Fitting an antibody to sand fly replication factor A protein 3

An isoleucine sits beside a proline in a surface loop of our target, the putative replication factor A protein 3 of Phlebotominae, and both chains of the starting antibody Fv close around it. The structures and the changes in binding discussed here all come from computational prediction, with nothing measured at the bench.

Target: MSDPLRTIVNGASLRINVGKQVSIIVKVDTYDIPGTLLKGITTDDATINVNLSAPLETNLRNRWVEVIGQASRPDTINNAEVIIFPDDGQELDKKSHNMMIQFLSNAPNVYSIR

Starting Fv: VH: QVQLVQSGAEVKKPGESVKVSCKASGYDAEYITIHWVRQAPGQGLEWMGWIFFPNGKTQYNEKFKGRVTITADKSTSTAYMELSSLRSEDTAVYYCARYFFGDDYWGQGTTVTVSS VL: DIQMTQSPSSLSASVGDRVTITCKASQNIDDDLAWYQQKPGKAPKLLISSASDRQSGVPSRFSGSGSGTDFTLTISSLQPEDFATYFCQQYLFRRLTFGQGTKVEIK

Folding the sequences together gives this model.
């Protein structure tokens, strides 16, 4: 299952990455009773739907998680795994995360040689 | 547009098996979990188990001691519940159910009557 | 297994009454608690999930509260269509348990 190439996205950039393996950070809003469908709110406040590759094993409501899966629609990720952040009391810096995503999307050569 | 349609009523004798089908249609049928819930006459609801279609994983209520087998055919979006070694107390309406954010969807119910 | 105990098992009430049904879990289930309504001859219908989240099309007179082990369903002003049996159901860790039901009858 290891896929070293995945695109880090938020709600805005998910739309243009349909068909790719993506990584997105969401706050879990709701999930269905069996815990196989998850609705999350992205760092830029978009709602996305997540079809999990396996049922959830713990209550994740209101937790920030990383979702890794295949973007199938502008608001949907399929075959997804959830990675839970350690609960150390720190707030996610959504603004810095969104700015980093915007930077990576718009300036692919910034990392080039010095 | 989500619908769950179950197979028809069954009359069985003690010791036999019954297999009830539940065909799902509508949005995202390939990424569903189907639950089986039964209700004996005049009684409450009893969860039997579920199946997760993408990988076939199941979870069962221990009460049934391996008498229940839940399977799925992803190509037809159909779940099956088979209950073996039937007893008269297995007489019930058997429902399949699916949950989707803000809604639940239930089959019409399948009456299984076990009598000698 | 987690046991769910409802109170009362039945009650009689008049249209307009405030009705309260309780459900107690044998261990902490956080807010993984659902309430269902069932009318005779029909499949159950989900009213509330996550202890307090009202489902689509469910009237605002239905409300749920509680967390942990103690949960309450309230109907603020009972209507004729609300005479039914109500079930609570826990879904922590994907193993489901229903309460035994509460029948709400017309007085």
């Amino acid at each position: 299952m290891s896929d070293p190439l995945r695109t880090i996205v938020n709600g805005a950039s998910l739309r243009i990455n349909v068909g790719k393996q993506v990584s997105i950070i969401v706050k879990v809003d709701t999930y269905d009773i069996p815990g196989t469908l998850l609705k999350g709110i992205t760092t830029d406040d978009a709602t996305i739907n997540v079809n999990l590759s396996a049922p959830l094993e713990t209550n994740l409501r209101n937790r920030w998680v990383e979702v890794i899966g295949q973007a199938s629609r502008p608001d949907t990720i399929n075959n997804a795994e959830v990675i839970i952040f350690p609960d150390d009391g720190q707030e996610l810096d959504k603004k810095s995360h969104n700015m980093m995503i915007q930077f990576l999307s718009n300036a692919p050569n910034v990392y080039s040689i010095r | 547009q989500v619908q769950l349609v179950q197979s028809g009523a069954e009359v069985k004798k003690p010791g036999e098996s019954v297999k009830v089908s539940c065909k799902a249609s509508g949005y995202d049928a390939e990424y569903i979990t189907i639950h089986w819930v039964r209700q004996a006459p005049g009684q409450g609801l009893e969860w039997m188990g579920w199946i997760f279609f993408p990988n076939g994983k199941t979870q069962y209520n221990e009460k049934f001691k391996g008498r229940v087998t839940i399977t799925a055919d992803k190509s037809t979006s159909t779940a099956y519940m088979e209950l073996s070694s039937l007893r008269s107390e297995d007489t019930a309406v058997y429902y399949c159910a699916r949950y989707f954010f803000g809604d639940d969807y239930w089959g019409q119910g399948t009456t299984v009557t076990v009598s000698s | 297994d987690i046991q769910m105990t409802q109170s009362p098992s039945s009650l009689s009430a008049s249209v307009g009454d405030r009705v309260t049904i309780t459900c107690k879990a044998s261990q902490n289930i956080d807010d993984d608690l659902a309430w269902y309504q069932q009318k005779p001859g029909k499949a159950p219908k989900l009213l509330i999930s996550s202890a307090s989240d009202r489902q689509s099309g469910v009237p605002s007179r239905f409300s749920g509260s509680g967390s942990g082990t103690d949960f309450t369903l309230t109907i603020s002003s009972l209507q004729p269509e609300d005479f039914a049996t109500y079930f609570c159901q826990q879904y922590l860790f994907r193993r489901l348990t229903f309460g035994q039901g509460t029948k709400v009858e017309i007085k």

Numbering runs sequentially along each chain, and antibody residues are marked heavy or light. That isoleucine is target Ile33, met by heavy Tyr99 and light Leu46, Tyr91 and Leu96. Nearby, heavy Trp50 and Phe52 cover target Pro55, while light-chain aspartates pair with target Arg61. Each variant is built on and compared with the working design, the best so far.

We begin with heavy F101N, in CDR-H3, where the phenylalanine lies against target Leu37, Leu38 and Lys39. As I read the prediction, this is a loss for binding. The asparagine finds no steady partner and heavy Phe100 lets go of target Leu37, so hydrophobic contact seems to be surrendered for nothing.

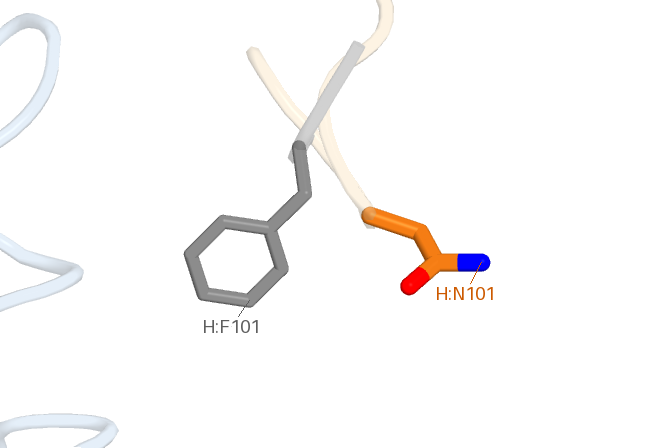
Heavy F101N, with the old binder laid onto the new pose and no target residue near enough to draw; close-ups show old side chains gray, new ones orange and target residues blue. Only one of the repeated predictions is pictured each time, with dashes for its possible hydrogen bonds; a bond that most other predictions lack is treated as absent in the text.

Next comes heavy T33I/G102D. The CDR-H1 threonine touches target Pro34 and hydrogen-bonds to target Thr36; the CDR-H3 glycine has no steady contact. Under this variant, the modelled interaction is favoured, and it becomes the working design. The isoleucine nestles against both target residues, while the aspartate stays free. Nonpolar contact may be worth more than the hydrogen bond, though neither mutation is tested alone.

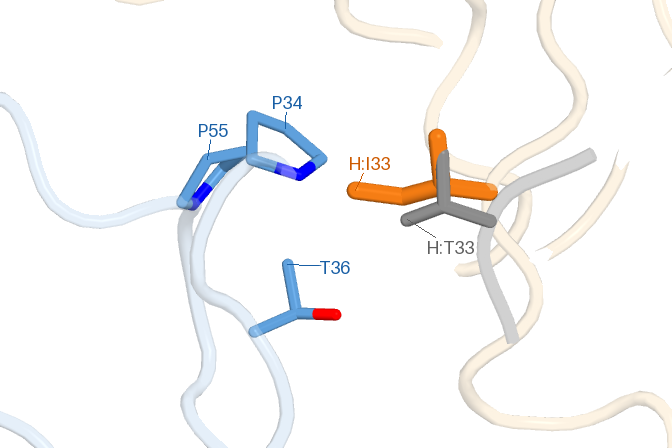
Heavy T33I with target Pro34, Thr36 and Pro55.

Heavy I33V with light D32T trims that isoleucine and replaces a CDR-L1 aspartate hydrogen-bonded to target Tyr31 and Asn59. With these introduced, predicted affinity falls. Valine keeps the same partners, but threonine only grazes the aspartate's. I suspect the lost hydrogen bonds, without being able to clear the valine.

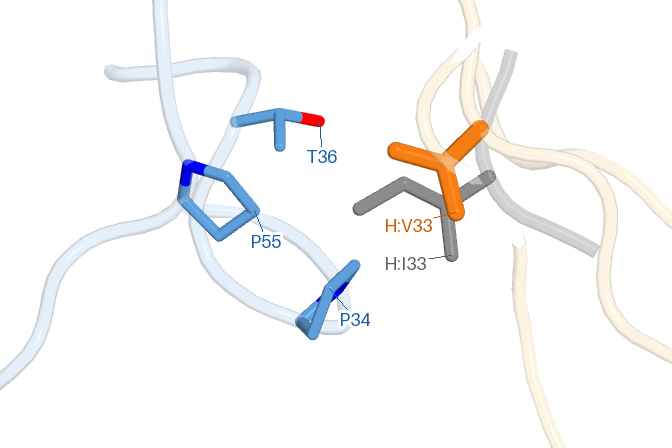
Heavy I33V with target Pro34, Thr36 and Pro55.

Heavy I33Q with light R94F changes the isoleucine on target Pro34 and Thr36, plus a CDR-L3 arginine that hydrogen-bonds to the backbone of target Pro34 and Leu56. When they enter the working design, computed binding weakens. Glutamine hydrogen-bonds to target Thr36, and phenylalanine spreads from target Tyr31 to Glu57. A ring cannot replace the arginine's hydrogen bonds, which may be part of the cost.

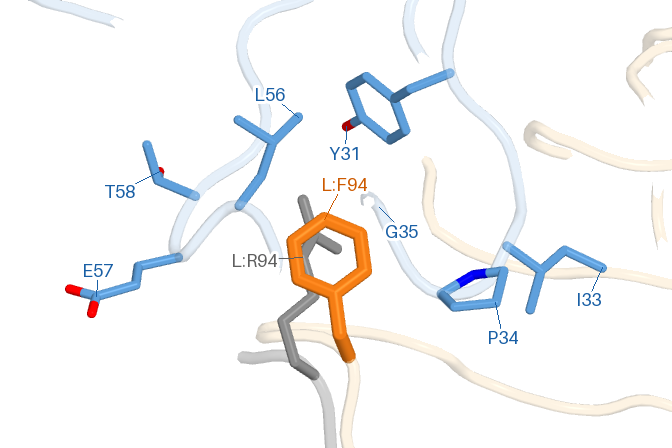
Light R94F with target Tyr31, Pro34, Gly35, Leu56 and Glu57.

Heavy F101N returns on the current background, where the phenylalanine still covers target Leu37, Leu38 and Lys39. Binding-wise, the variant is predicted to be impaired. The asparagine merely brushes target Lys39, apparently too little to repay the loss of the ring.

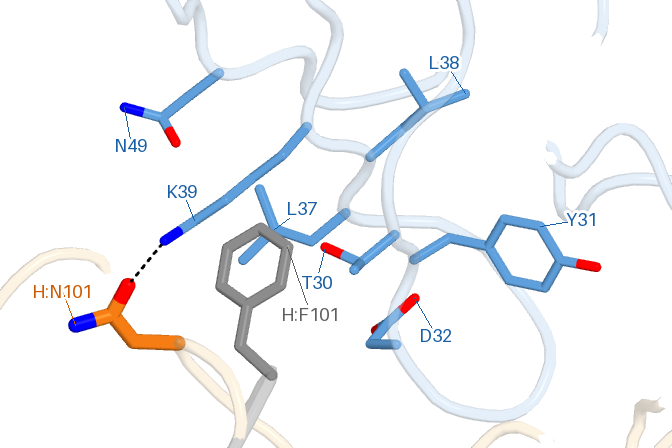
Heavy F101N with target Tyr31, Leu37, Leu38 and Lys39.

Heavy Y99V/F101Y alters that same phenylalanine and the tyrosine resting on target Ile33. To my eye, the prediction is a non-event for binding, and the working design stays. The pose shifts, however: the valine makes a backbone hydrogen bond with target Ile33, and the new tyrosine hydrogen-bonds to target Tyr31 and Asn59. One set of contacts seems to be traded for a comparable one.

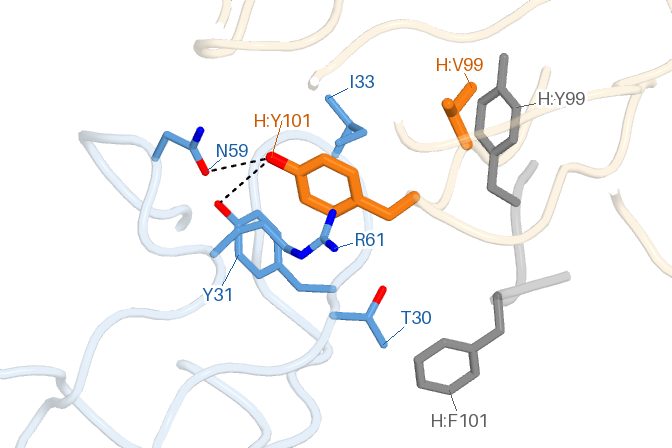
Heavy Y99V/F101Y with target Tyr31, Ile33, Asn59 and Arg61, the old binder laid onto the new pose.

Heavy F100I replaces the CDR-H3 ring that leans on target Leu37. The modelled interaction is essentially unaffected, so the phenylalanine remains. Isoleucine scarcely reaches the leucine, suggesting that this contact carries little weight.

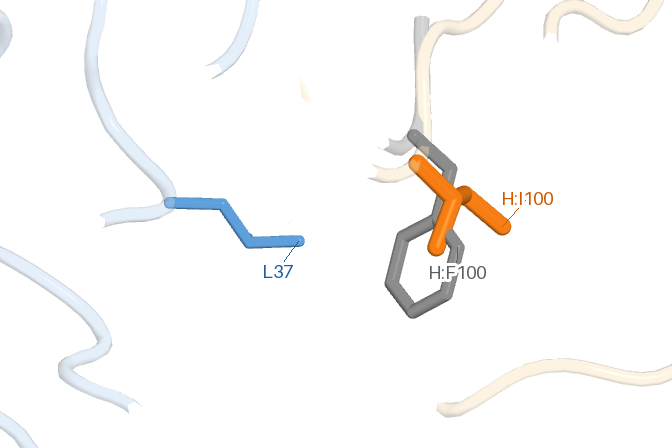
Heavy F100I with target Leu37.

Heavy Y99L with light Q89D changes two neighbours of target Ile33, the tyrosine in firm contact and the CDR-L3 glutamine at its fringe. With this pair, computed affinity drops. Leucine keeps the contact and aspartate makes none. A carboxylate near a hydrophobic side chain could be costly, as could losing the ring.

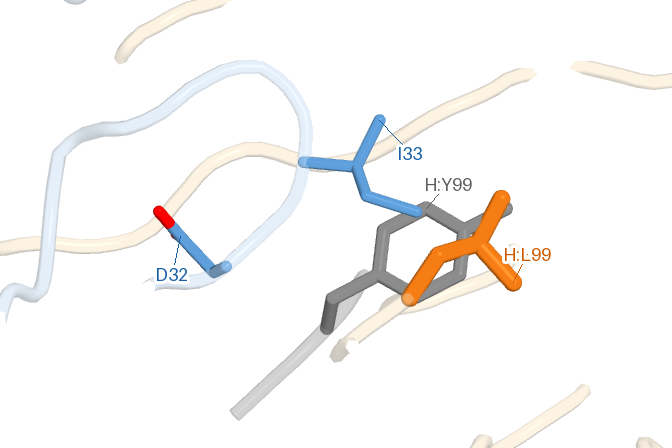
Heavy Y99L with target Asp32 and Ile33.

Heavy P54K replaces a CDR-H2 proline with no steady target contact. Introduced into the working design, it improves predicted binding and is kept. The lysine lies against target Ser53, while heavy Tyr31 gains target Leu52, Asn79 and a backbone hydrogen bond to Thr36. The benefit could come from the longer reach or from freeing the loop of proline's constraint.

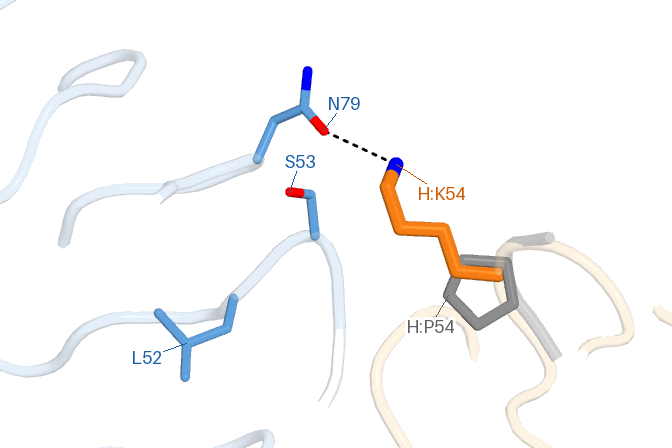
Heavy P54K with target Leu52, Ser53 and Asn79.

Heavy F100Y adds a hydroxyl to the ring on target Leu37. In binding terms, the variant is computed to be about unchanged, and it is not adopted. Tyrosine holds the same contact, and its hydroxyl apparently adds nothing.

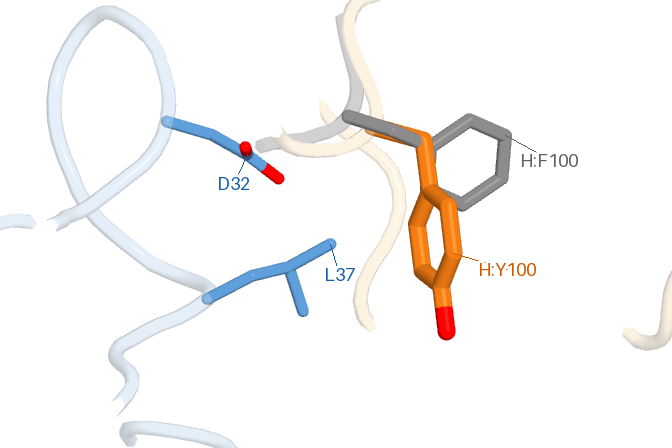
Heavy F100Y with target Asp32 and Leu37.

Heavy I33Y enlarges the isoleucine, which now touches target Pro34, Thr36 and Pro55. I read this prediction as a large loss for binding. The tyrosine hydrogen-bonds to the backbone of target Ser53 but leaves Pro34, and heavy Tyr31 loses its hydrogen bonds to target Thr36 and Asn79. The ring is probably too bulky and unseats its neighbour.

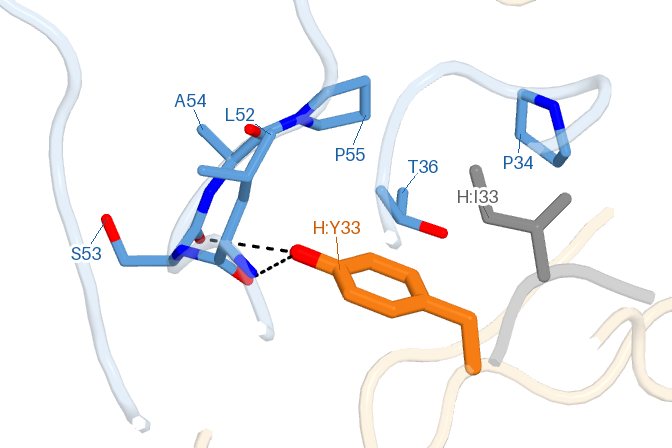
Heavy I33Y with target Pro34, Thr36, Ser53 and Pro55.

Light D30N neutralises a CDR-L1 aspartate lying against target Asn59. Under this variant, the predicted interaction is much the same, and the aspartate stays. The asparagine makes only glancing contact and light Arg94 loses its salt bridge to target Glu57, so neither interaction looks essential.

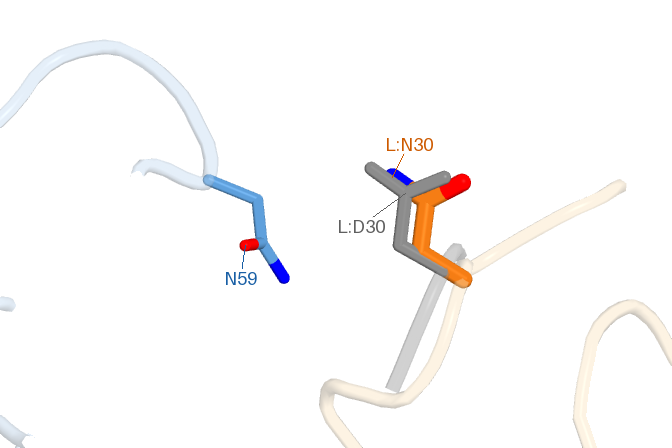
Light D30N with target Asn59.

Heavy Y31H shrinks a CDR-H1 tyrosine that spans target Asn51, Leu52, Asn78 and Asn79, with hydrogen bonds involving Thr36 and Asn79. With histidine there, modelled affinity falls. Only the contact with target Asn51 survives, presumably because the smaller ring cannot bridge this patch.

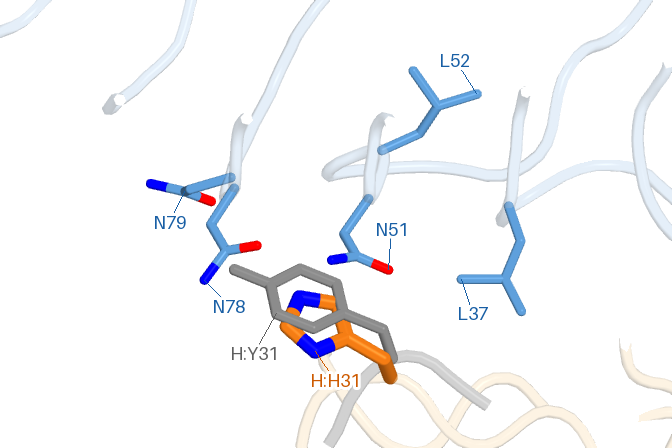
Heavy Y31H with target Leu37, Asn51, Leu52, Asn78 and Asn79.

Heavy I33T with light R94G swaps out the isoleucine on target Pro34, Thr36 and Pro55, and the arginine now bonded to the backbone of target Pro55 and Leu56 and salt-bridged to Glu57. Together they weaken predicted binding. Threonine retains only target Pro34, which glycine hardly reaches. Both sites give up contacts, so either could be responsible.

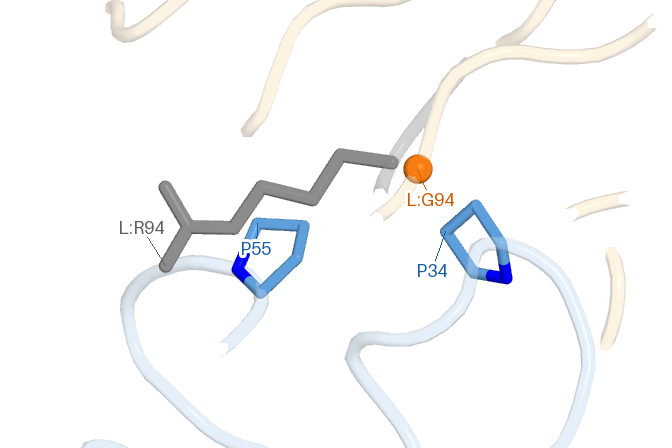
Light R94G with target Pro34 and Pro55, the old binder laid onto the new pose.

Now heavy F101N is paired with light D32E. The phenylalanine touches target Thr30, Tyr31 and Leu37 through Lys39; the aspartate binds target Asn59 and Arg61. Binding-wise, the prediction improves, and this becomes the working design. The asparagine meets target Thr30 and hydrogen-bonds to the backbone of target Tyr31, while the glutamate keeps Asn59 but lacks the Arg61 salt bridge. Unlike in its earlier appearances, the asparagine has polar partners, perhaps thanks to light Glu32 or the intervening heavy P54K.

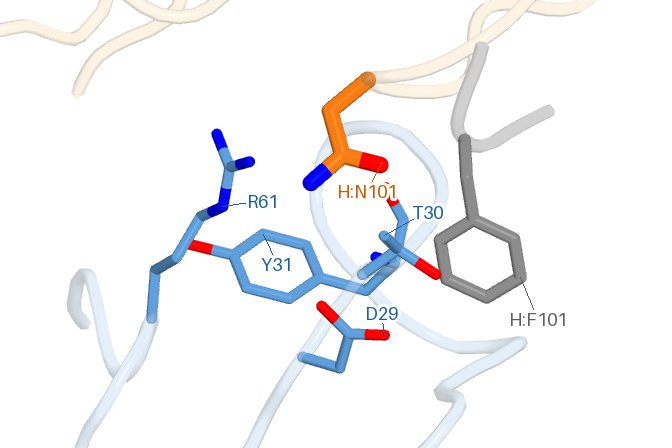
Heavy F101N with target Asp29, Thr30, Tyr31 and Arg61, the old binder laid onto the new pose.

Light D31I replaces a CDR-L1 aspartate that now just skims target Asn59. The way I see it, this is a non-event for computed binding, and we leave it behind. The isoleucine has no steady contact, but there was evidently little to lose.

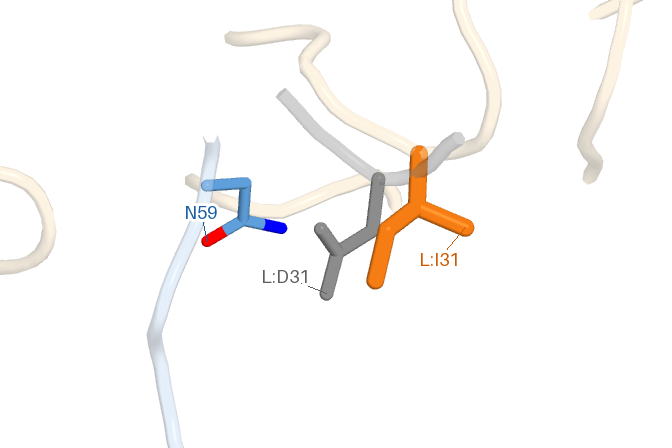
Light D31I with target Asn59.

Light Q55A shortens a CDR-L2 glutamine with no steady target contact. Under this variant, the predicted interaction is favoured, and the mutation is carried forward. Alanine makes no contact either, yet heavy Phe100 and Asn101 settle against target Tyr31, and the asparagine hydrogen-bonds to the backbone of target Asp29. The effect looks indirect, and the contacts do not reveal its cause.

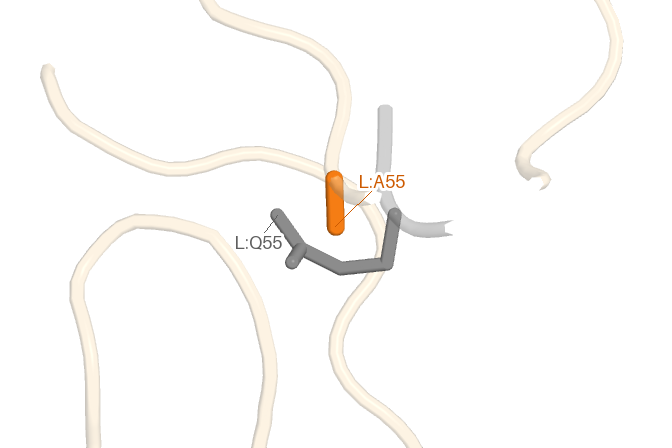
Light Q55A, with no target residue near enough to draw.

Light D31I/F93D removes the aspartate, now salt-bridged to target Arg61, and a CDR-L3 phenylalanine on the margin of target Pro34 and Glu57. With both introduced, modelled affinity holds steady, and neither is kept. The isoleucine rests against target Arg61 and the new aspartate is unengaged, suggesting that this salt bridge is replaceable.

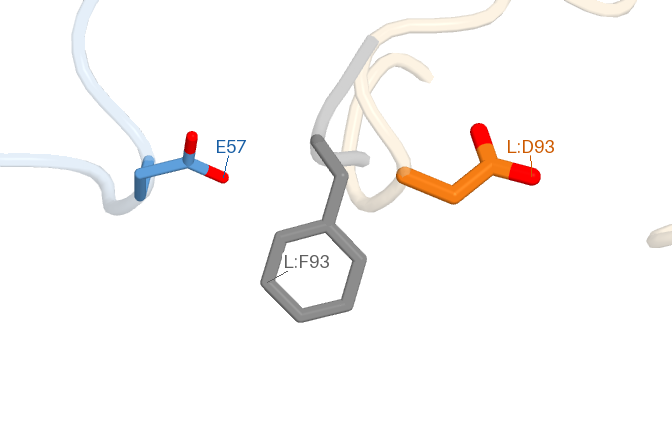
Light F93D with target Glu57.

The best design overall carries heavy T33I/P54K/F101N/G102D and light D32E/Q55A. Its predicted binding is far better than that of the start, and its interface is modelled with confidence.

Final Fv: VH: QVQLVQSGAEVKKPGESVKVSCKASGYDAEYIIIHWVRQAPGQGLEWMGWIFFKNGKTQYNEKFKGRVTITADKSTSTAYMELSSLRSEDTAVYYCARYFNDDDYWGQGTTVTVSS VL: DIQMTQSPSSLSASVGDRVTITCKASQNIDDELAWYQQKPGKAPKLLISSASDRASGVPSRFSGSGSGTDFTLTISSLQPEDFATYFCQQYLFRRLTFGQGTKVEIK

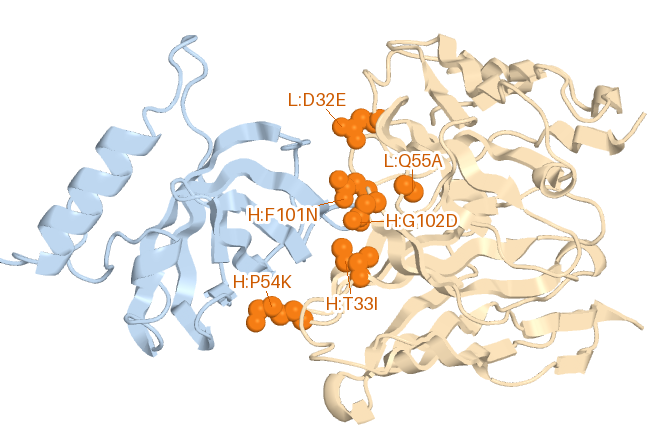
The final complex, with the target pale blue, the binder pale orange and side chains that differ from the start as orange spheres.

So what does this target want? The predictions favour hydrophobic cover for its Ile33, Pro34 and Pro55, supplied by heavy Tyr99, Trp50 and Phe52 and light Tyr91, with a medium-sized nonpolar residue such as isoleucine at heavy 33. They favour tyrosine at heavy 31, stretching toward target Asn78 and Asn79, and lysine over proline at heavy 54. Asparagine suits heavy 101 only where it can reach the backbone around target Tyr31; otherwise an aromatic ring fares better.

On the light chain, they favour alanine at 55 and, less certainly because these positions change only alongside others, an acid at 32 facing target Asn59 and arginine at 94 along target Pro55 to Glu57. Heavy 100 and light 30, 31 and 93 tolerate the substitutions tried. The things to avoid are a bulky ring at heavy 33, a smaller ring at heavy 31 and, tentatively, a charge beside target Ile33.